Mutational analysis of a nanobody designed against a Neptuniibacter MarR family regulator

The target was a MarR family transcriptional regulator from Neptuniibacter, possibly a single domain of the full protein. The site addressed by the binder, a nanobody (VHH), was a largely helical surface on which nonpolar side chains lay among charged ones. All structures and outcomes described here were computed rather than measured, and remain unverified predictions.

Target sequence: MDQRLFFLLNMARHKVFHSVDAEAESRLGIPVTQVAALLFVAKQSGCLQKELGHALGLNKPAVSGLVGRMEKAGLIRKQQSAADGRGCNLFLDAKGEEVLPKIPTLLDELNSRLSEGFGQSELEVICRFLNTTISRF

Starting nanobody sequence: QVQLVESGGGLVQVGGSLRLSCVVSGSTDDDYLLGWYRQAPGKRREMVADIIFEDLYVYAGSVKGRFTISRDNAKKTSYLQMNNVKPEDTGVYYCRLLPSIRYWGQGTQVTVSS

In silico complex, binder last:
């Protein structure tokens, strides 16, 4: 494997997300993209669809399709904004409220797998590298 | 070294209230993320209240609307406010340090009597 950090980051992201998607489907019955959206809506209750799209890096057709599928699955609901009528606010729906409490265990298991074999000081360096990268680009 | 000490458990009547505390010691970080878990007799430990992304509180469905997690960063303390308790809430309550270290406290017993 080429050890240039860009190639390593890209391959690591690919492998991790592939594994997480399989775990999310198996344990939660939804793909990892919907887990991410659910977490954002839970954190930002009443957010606009465009805000969700921005947070996930999705264009308008992609986020519209995602929201539609999640609404149909009972994960989220739309509520038209009474204040200006321009958009819909997104909220958790009954299935989303049921799934949300199951997510922390999934995250813990993933983090345990990622951190296995590293000491605390090593993980601190790794976290600093990743956070610096996020801030720099 | 990091230590977690739970307190505030005891006997409480059905419909009553109880507040649990968890104090963190031995750390230099200013922002402690603590979750609460419980274990009923003969059952596995289960999540009661947890935190994702440092600011999203998540509750088990069985306690949502009745229990509230909070924290006081200056005191390095997490609180679990338990209202309208039910017999099913009986068990040992543990706090847990999130996310970088998987430390647990020794637990505090909560017994709900009718």
């Amino acid at each position: 494997m080429d050890q240039r950090l860009f190639f390593l980051l890209n391959m690591a992201r690919h492998k991790v997300f592939h594994s997480v998607d399989a775990e999310a489907e198996s344990r939660l019955g939804i793909p990892v993209t919907q887990v991410a959206a659910l977490l954002f809506v839970a954190k930002q209750s009443g957010c606009l669809q465009k805000e969700l799209g921005h947070a996930l890096g999705l264009n308008k057709p992609a986020v519209s399709g995602l929201v539609g599928r999640m609404e149909k699955a009972g994960l989220i609901r739309k509520q038209q904004s009474a204040a200006d009528g321009r958009g819909c606010n997104l909220f958790l729906d009954a299935k989303g409220e049921e799934v949300l409490p199951k997510i922390p265990t999934l995250l813990d298991e993933l983090n345990s797998r990622l951190s296995e074999g590293f000491g605390q000081s090593e993980l601190e360096v790794i976290c600093r590298f990743l956070n610096t990268t996020i801030s720099r680009f | 070294q990091v230590q977690l000490v739970e307190s505030g458990g005891g006997l409480v009547q059905v419909g009553g209230s109880l507040r649990l505390s968890c104090v963190v010691s031995g750390s230099t970080d200013d922002d402690y993320l603590l979750g609460w878990y419980r274990q009923a007799p003969g059952k596995r430990r289960e999540m009661v209240a947890d935190i994702i992304f440092e600011d999203l509180y998540v509750y088990a469905g069985s306690v949502k609307g009745r229990f509230t997690i909070s924290r006081d960063n200056a005191k390095k303390t997490s609180y679990l406010q338990m209202n309208n308790v039910k017999p099913e809430d009986t068990g040992v309550y543990y706090c847990r340090l999130l996310p970088s270290i998987r430390y647990w406290g020794q637990g505090t017993q909560v017994t709900v009597s009718s």

Residues were numbered sequentially along each chain, not by an antibody scheme. In the starting model, CDR2 covered the nonpolar part of the site. Binder Ile52 lay against target Pro104 and Leu107, binder Phe53 against target Leu39, binder Leu56 against target Ala42, and binder Val58 against target Leu100, Pro101 and Pro104. Met47 of the binder framework also touched target Pro101. Salt bridges joined binder Asp55, Lys64 and Arg96 to target Lys43, Glu97 and Asp108, respectively, while binder Asp50 rested on target Pro104, near the like charge of Asp108. Each variant was made from, and compared with, the best design at that point, termed the parent.

The first variant combined F53I in CDR2 with R96K in CDR3, and the predicted outcome for engagement of the target was a loss. In the parent, Phe53 contacted target Leu39 and Arg96 paired with target Asp108. The variant could not be placed on the target with confidence, so its contacts were unknown. Isoleucine lacks the broad face of an aromatic ring, and lysine cannot reproduce the forked hydrogen bonding of arginine to a carboxylate. Either change could have been responsible, and neither was kept.

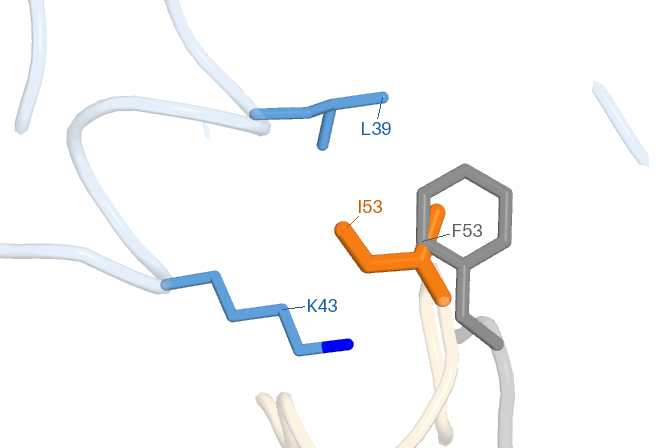
The F53I site with target Leu39 and Lys43, showing the old side chain in gray, the new one in orange and target residues in blue. Each close-up shows one of several predicted models, with close polar atoms joined by dashes; the text counts only contacts that most of the models share.

The binder carrying I52L in CDR2 and R102Y in CDR3 was predicted to underperform the parent in binding the target. Binder Ile52 had rested against target Pro104 and Leu107, whereas Arg102 had no persistent partner, and no reliable pose emerged after mutation. Leucine branches farther from the backbone than isoleucine and may have fitted this patch less well, but its effect could not be separated from that of the tyrosine. Both mutations were discarded.

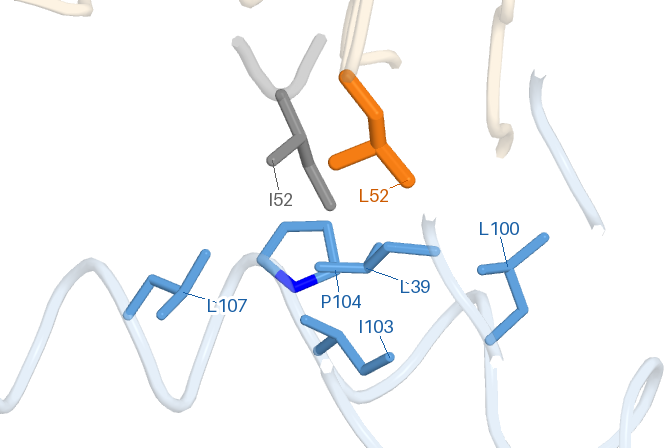
The I52L site with target Leu39, Leu100, Ile103, Pro104 and Leu107.

The computed effect of D55E on binding was negative. This CDR2 aspartate had lain against target Lys43 and formed a salt bridge with it, but the position of the variant on the target was uncertain. Because glutamate keeps the charge while adding a methylene group, the result suggested that side-chain length mattered here. Asp55 was retained.

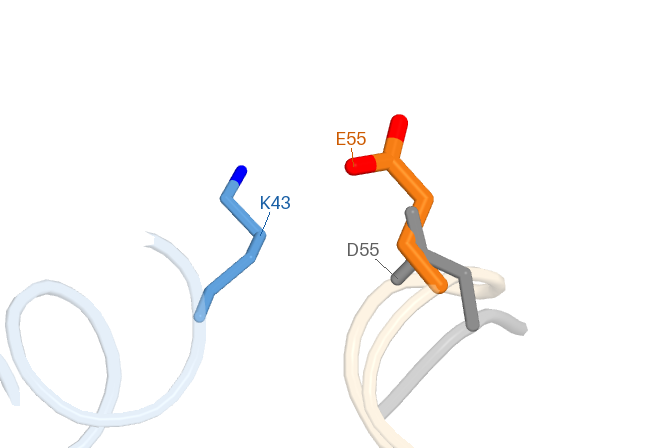
The D55E site with target Lys43.

For P99Y in CDR3, the modelled outcome for target engagement was a loss. Binder Pro99 had only grazed target Asn111, and no dependable arrangement was found for the tyrosine variant. So slight a contact did not explain the result, although replacing proline removes a backbone restraint and may have loosened the loop. The parent was unchanged.

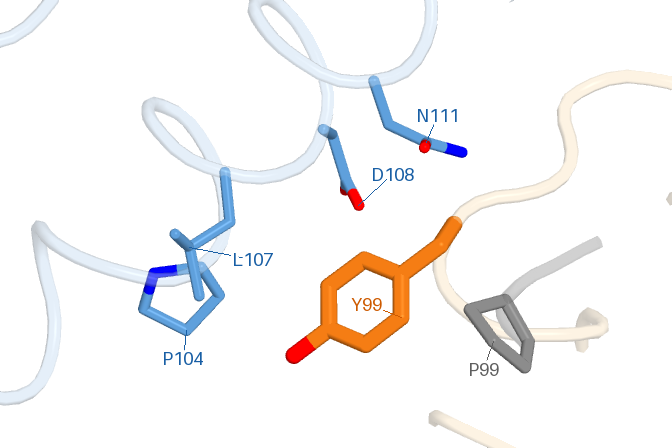
The P99Y variant laid onto the pose of its parent, with target Pro104, Leu107, Asp108 and Asn111.

A variant bearing D55W and V58L, both in CDR2, was expected to bind less well than the parent. Binder Asp55 had paired with target Lys43, and Val58 had covered target Leu100, Pro101 and Pro104; the new contacts could not be assigned. Tryptophan cannot form the salt bridge, and leucine changes the shape presented to the nonpolar patch. Their contributions were unresolved, and the starting design remained the parent.

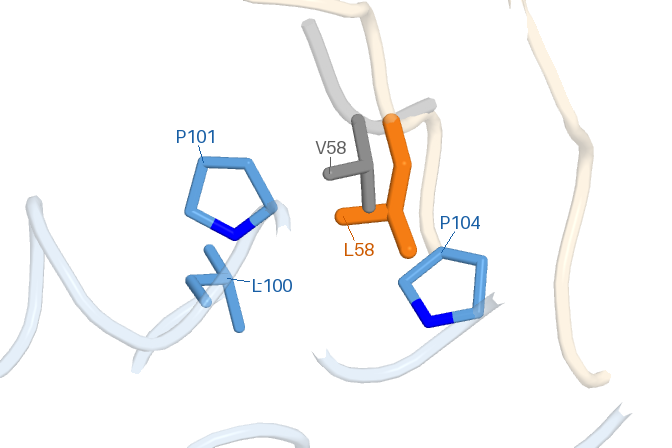
The V58L site with target Leu100, Pro101 and Pro104.

The predicted effect of V58I on binding was positive. Binder Ile58 contacted target Leu100, Pro101 and Pro104, just as valine had. Isoleucine preserves the branch at the beta carbon while adding one carbon, so it may have filled the same nonpolar surface more fully without disturbing the local backbone. This variant became the parent.

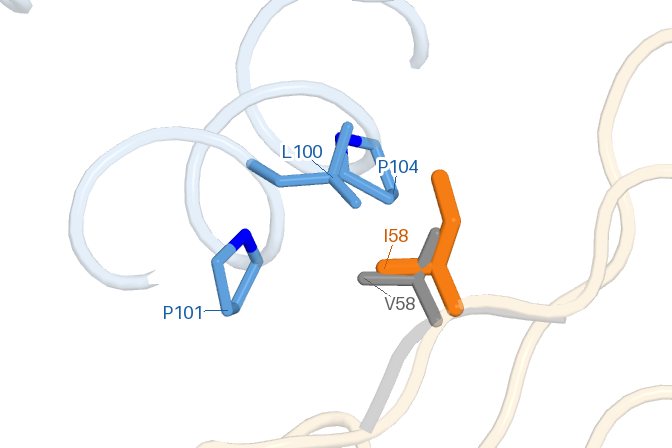
The V58I site with target Leu100, Pro101 and Pro104.

When I58L was combined with R96K, the computed outcome for engagement was a large loss. In the parent, Ile58 sat on target Leu100, Pro101 and Pro104, and Arg96 bridged to target Asp108. The variant had no well-defined binding mode. Leucine at position 58 and lysine at position 96 had each appeared in an earlier unfavorable pair, which cast suspicion on both, but neither was tested alone. Ile58 and Arg96 were kept.

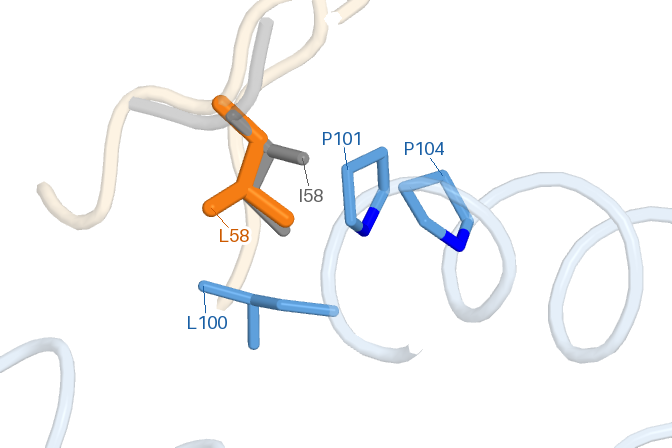
The I58L site with target Leu100, Pro101 and Pro104.

The binder carrying R102F fell far short of the parent in predicted binding. Arg102 in CDR3 had made only marginal contact with target Gln120, and the phenylalanine variant could not be positioned reliably. That contact offered little explanation for so large a change, though a bulky aromatic ring may have altered the conformation of the loop. The mutation was dropped.

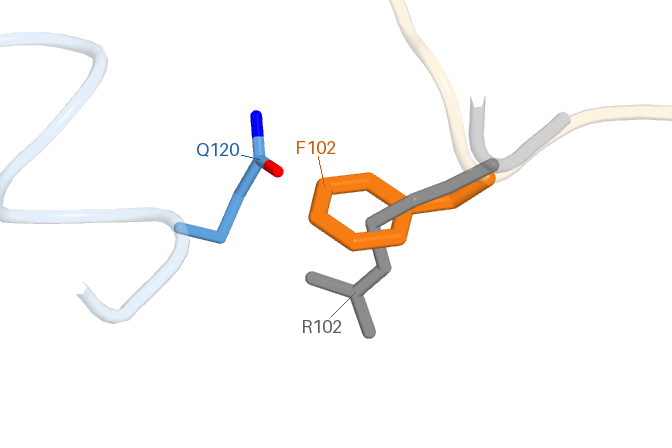
The R102F variant laid onto the pose of its parent, with target Gln120.

The modelled effect of L56K on binding was strongly negative. Leu56 in CDR2 had lain against target Ala42, whereas the lysine variant gave no trustworthy pose. A positive charge would plausibly be unwelcome against a small nonpolar residue and next to target Lys43. Leu56 was retained.

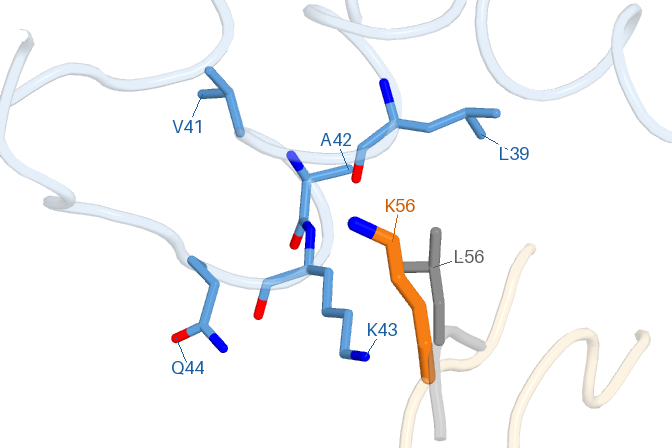
The L56K variant laid onto the pose of its parent, with target Leu39, Val41, Ala42, Lys43 and Gln44.

For P99Y together with S100F in CDR3, the predicted outcome for engagement was an improvement. The glancing contact of binder Pro99 with target Asn111 gave way to a backbone hydrogen bond from Tyr99. Binder Ser100 had lacked a stable partner, but Phe100 reached target Leu123 and Glu124, probably extending the buried surface across the leucine and the aliphatic part of the glutamate. P99Y alone had been unfavorable in an earlier parent, which pointed to Phe100 or to cooperation within the pair, although S100F was never tested alone. Both mutations were carried forward.

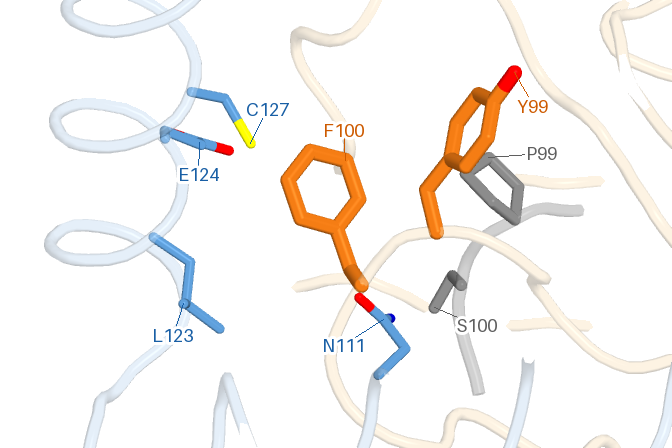
The S100F and P99Y sites with target Asn111, Leu123, Glu124 and Cys127.

The variant with R102S approximately matched the parent in computed binding. In this parent, Arg102 formed a salt bridge with target Asp108 and a hydrogen bond with target Ser112, whereas serine merely brushed Asp108. Elsewhere, binder Tyr37 gained a hydrogen bond to target Asp108 and binder Phe100 a backbone hydrogen bond to target Asn111, while binder Asp50 came near the like charge of Asp108. The new bonds may have offset those lost. Arginine thus appeared dispensable in this background, but the parent, with Arg102, was kept.

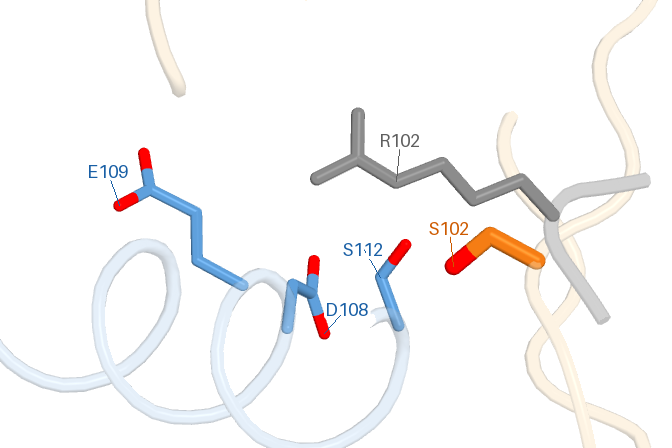
The R102S site with target Asp108, Glu109 and Ser112.

The effect of the reversion I58V on binding was predicted to be negative. Binder Ile58 had contacted target Leu100 and Pro104 in this parent. Valine touched these as well as target Pro101, and binder Ile52 gained a contact with target Ile103. The contacts therefore did not account for the decline, but the result agreed with the earlier preference for isoleucine over valine. Ile58 stayed in place.

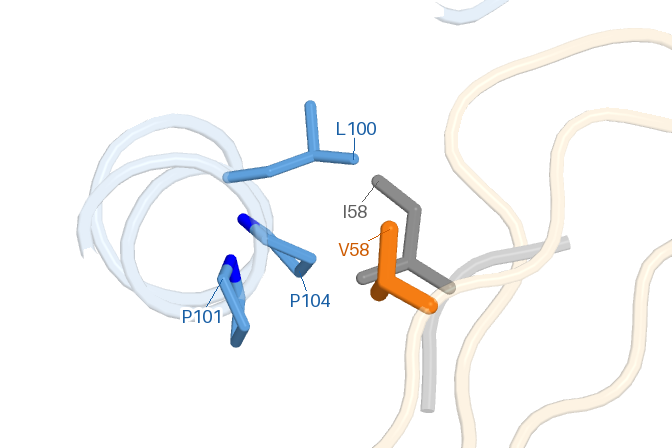
The I58V site with target Leu100, Pro101 and Pro104.

With L56F, the modelled outcome for engagement was a large loss. Binder Leu56 had nestled against target Ala42 and Lys43, and no convincing placement was obtained with phenylalanine. Since the ring is also nonpolar, hydrophobicity alone seemed insufficient. Taken with L56K, this suggested a space suited to an uncharged aliphatic side chain of moderate size. Leu56 was again retained.

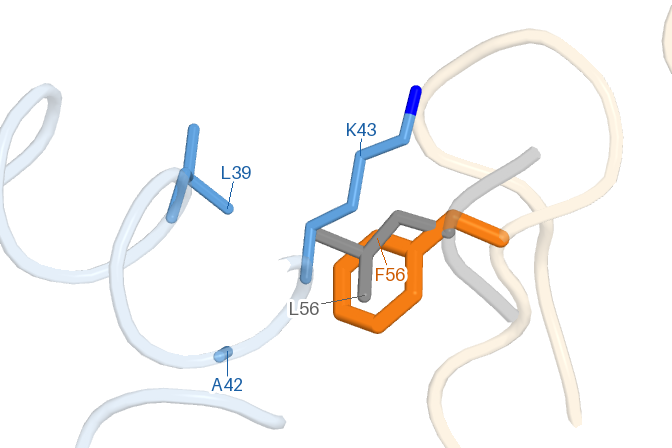
The L56F site with target Leu39, Ala42 and Lys43.

The binder carrying T28I in CDR1 was predicted to outperform the parent by a wide margin. Neither threonine nor isoleucine made lasting contact with the target. New contacts appeared elsewhere, between binder Met47 and target Pro104, and between binder Tyr99 and Phe100 and target Gln120. The more hydrophobic residue may have acted indirectly, by influencing the neighboring loops or the seating of the nanobody, but the contacts did not establish a mechanism. T28I was carried forward.

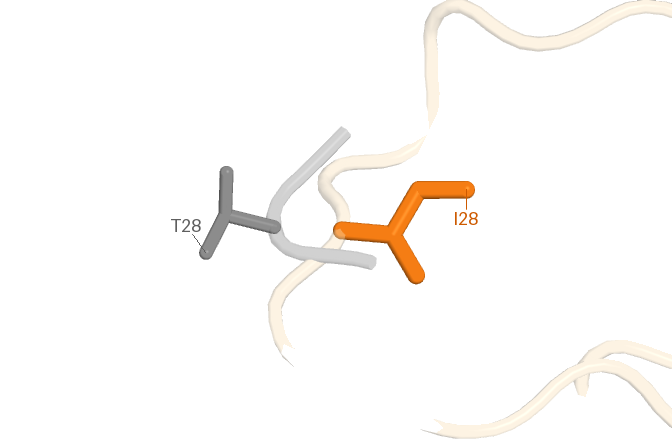
The T28I site, with the previous binder laid onto the new pose and no target residue close enough to be drawn.

The computed effect of L98R on binding was strongly negative. Leu98 in CDR3 had only skimmed target Asn111. Arginine lay against target Pro104 and Asp108 and hydrogen-bonded to the Pro104 backbone, and binder Arg96 gained close contact with Asp108. However, binder Tyr99 and Phe100 both lost their hold on target Gln120. Accommodating the long, charged side chain may have shifted CDR3, at a cost greater than the local gains. The mutation was not kept.

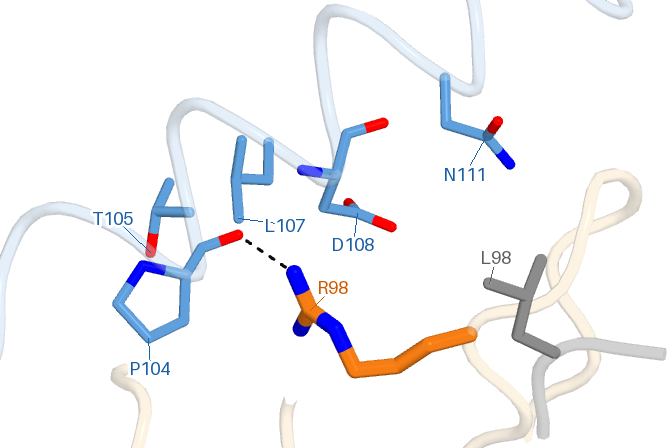
The L98R site with target Pro104, Thr105, Leu107, Asp108 and Asn111.

The best design overall carried T28I, V58I, P99Y and S100F. It was predicted to bind far better than the starting nanobody, and its interface was modelled with moderate confidence.

Final nanobody sequence: QVQLVESGGGLVQVGGSLRLSCVVSGSIDDDYLLGWYRQAPGKRREMVADIIFEDLYIYAGSVKGRFTISRDNAKKTSYLQMNNVKPEDTGVYYCRLLYFIRYWGQGTQVTVSS

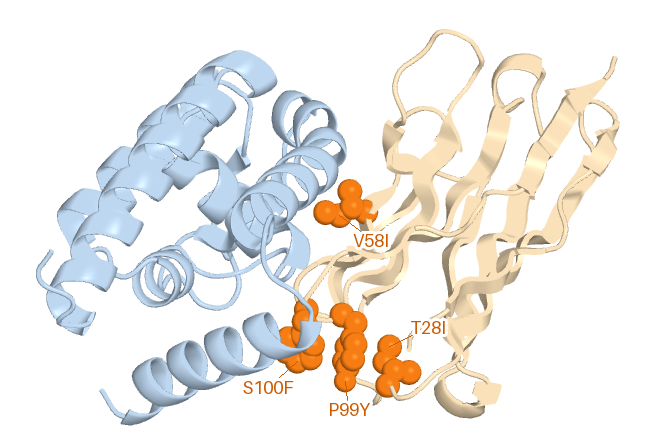
The whole final complex, with the target in pale blue, the binder in pale orange and side chains that differ from the start as orange spheres.

Taken together, the predictions favored a closely fitted nonpolar CDR2, with binder Ile52 and Ile58 covering the target patch of Leu100, Pro104 and Leu107, assisted by framework Met47 on target Pro101 and Pro104. Isoleucine was preferred to valine at position 58. The aromatic Phe53 and aliphatic Leu56 of the binder covered the target patch of Leu39, Ala42 and Lys43. Complementary charges accompanied this core, with binder Asp55 facing target Lys43, Lys64 facing Glu97 and Arg96 facing Asp108, although only Asp55 was varied alone. In CDR3, the predictions favored the aromatic pair Tyr99 and Phe100, which in the final model met target Gln120, with Phe100 extending to target Leu123, Glu124 and Cys127. Away from the interface, they favored isoleucine over threonine at binder position 28.

The changes to avoid in the binder, according to the predictions, were lysine or phenylalanine at position 56, a longer acid at 55, arginine at 98, tyrosine at 99 without Phe100, and phenylalanine at 102, where arginine or serine served about equally. F53I, I52L, D55W, R96K, R102Y and leucine at position 58 were tested only in pairs, all unfavorable, and so warranted caution rather than exclusion.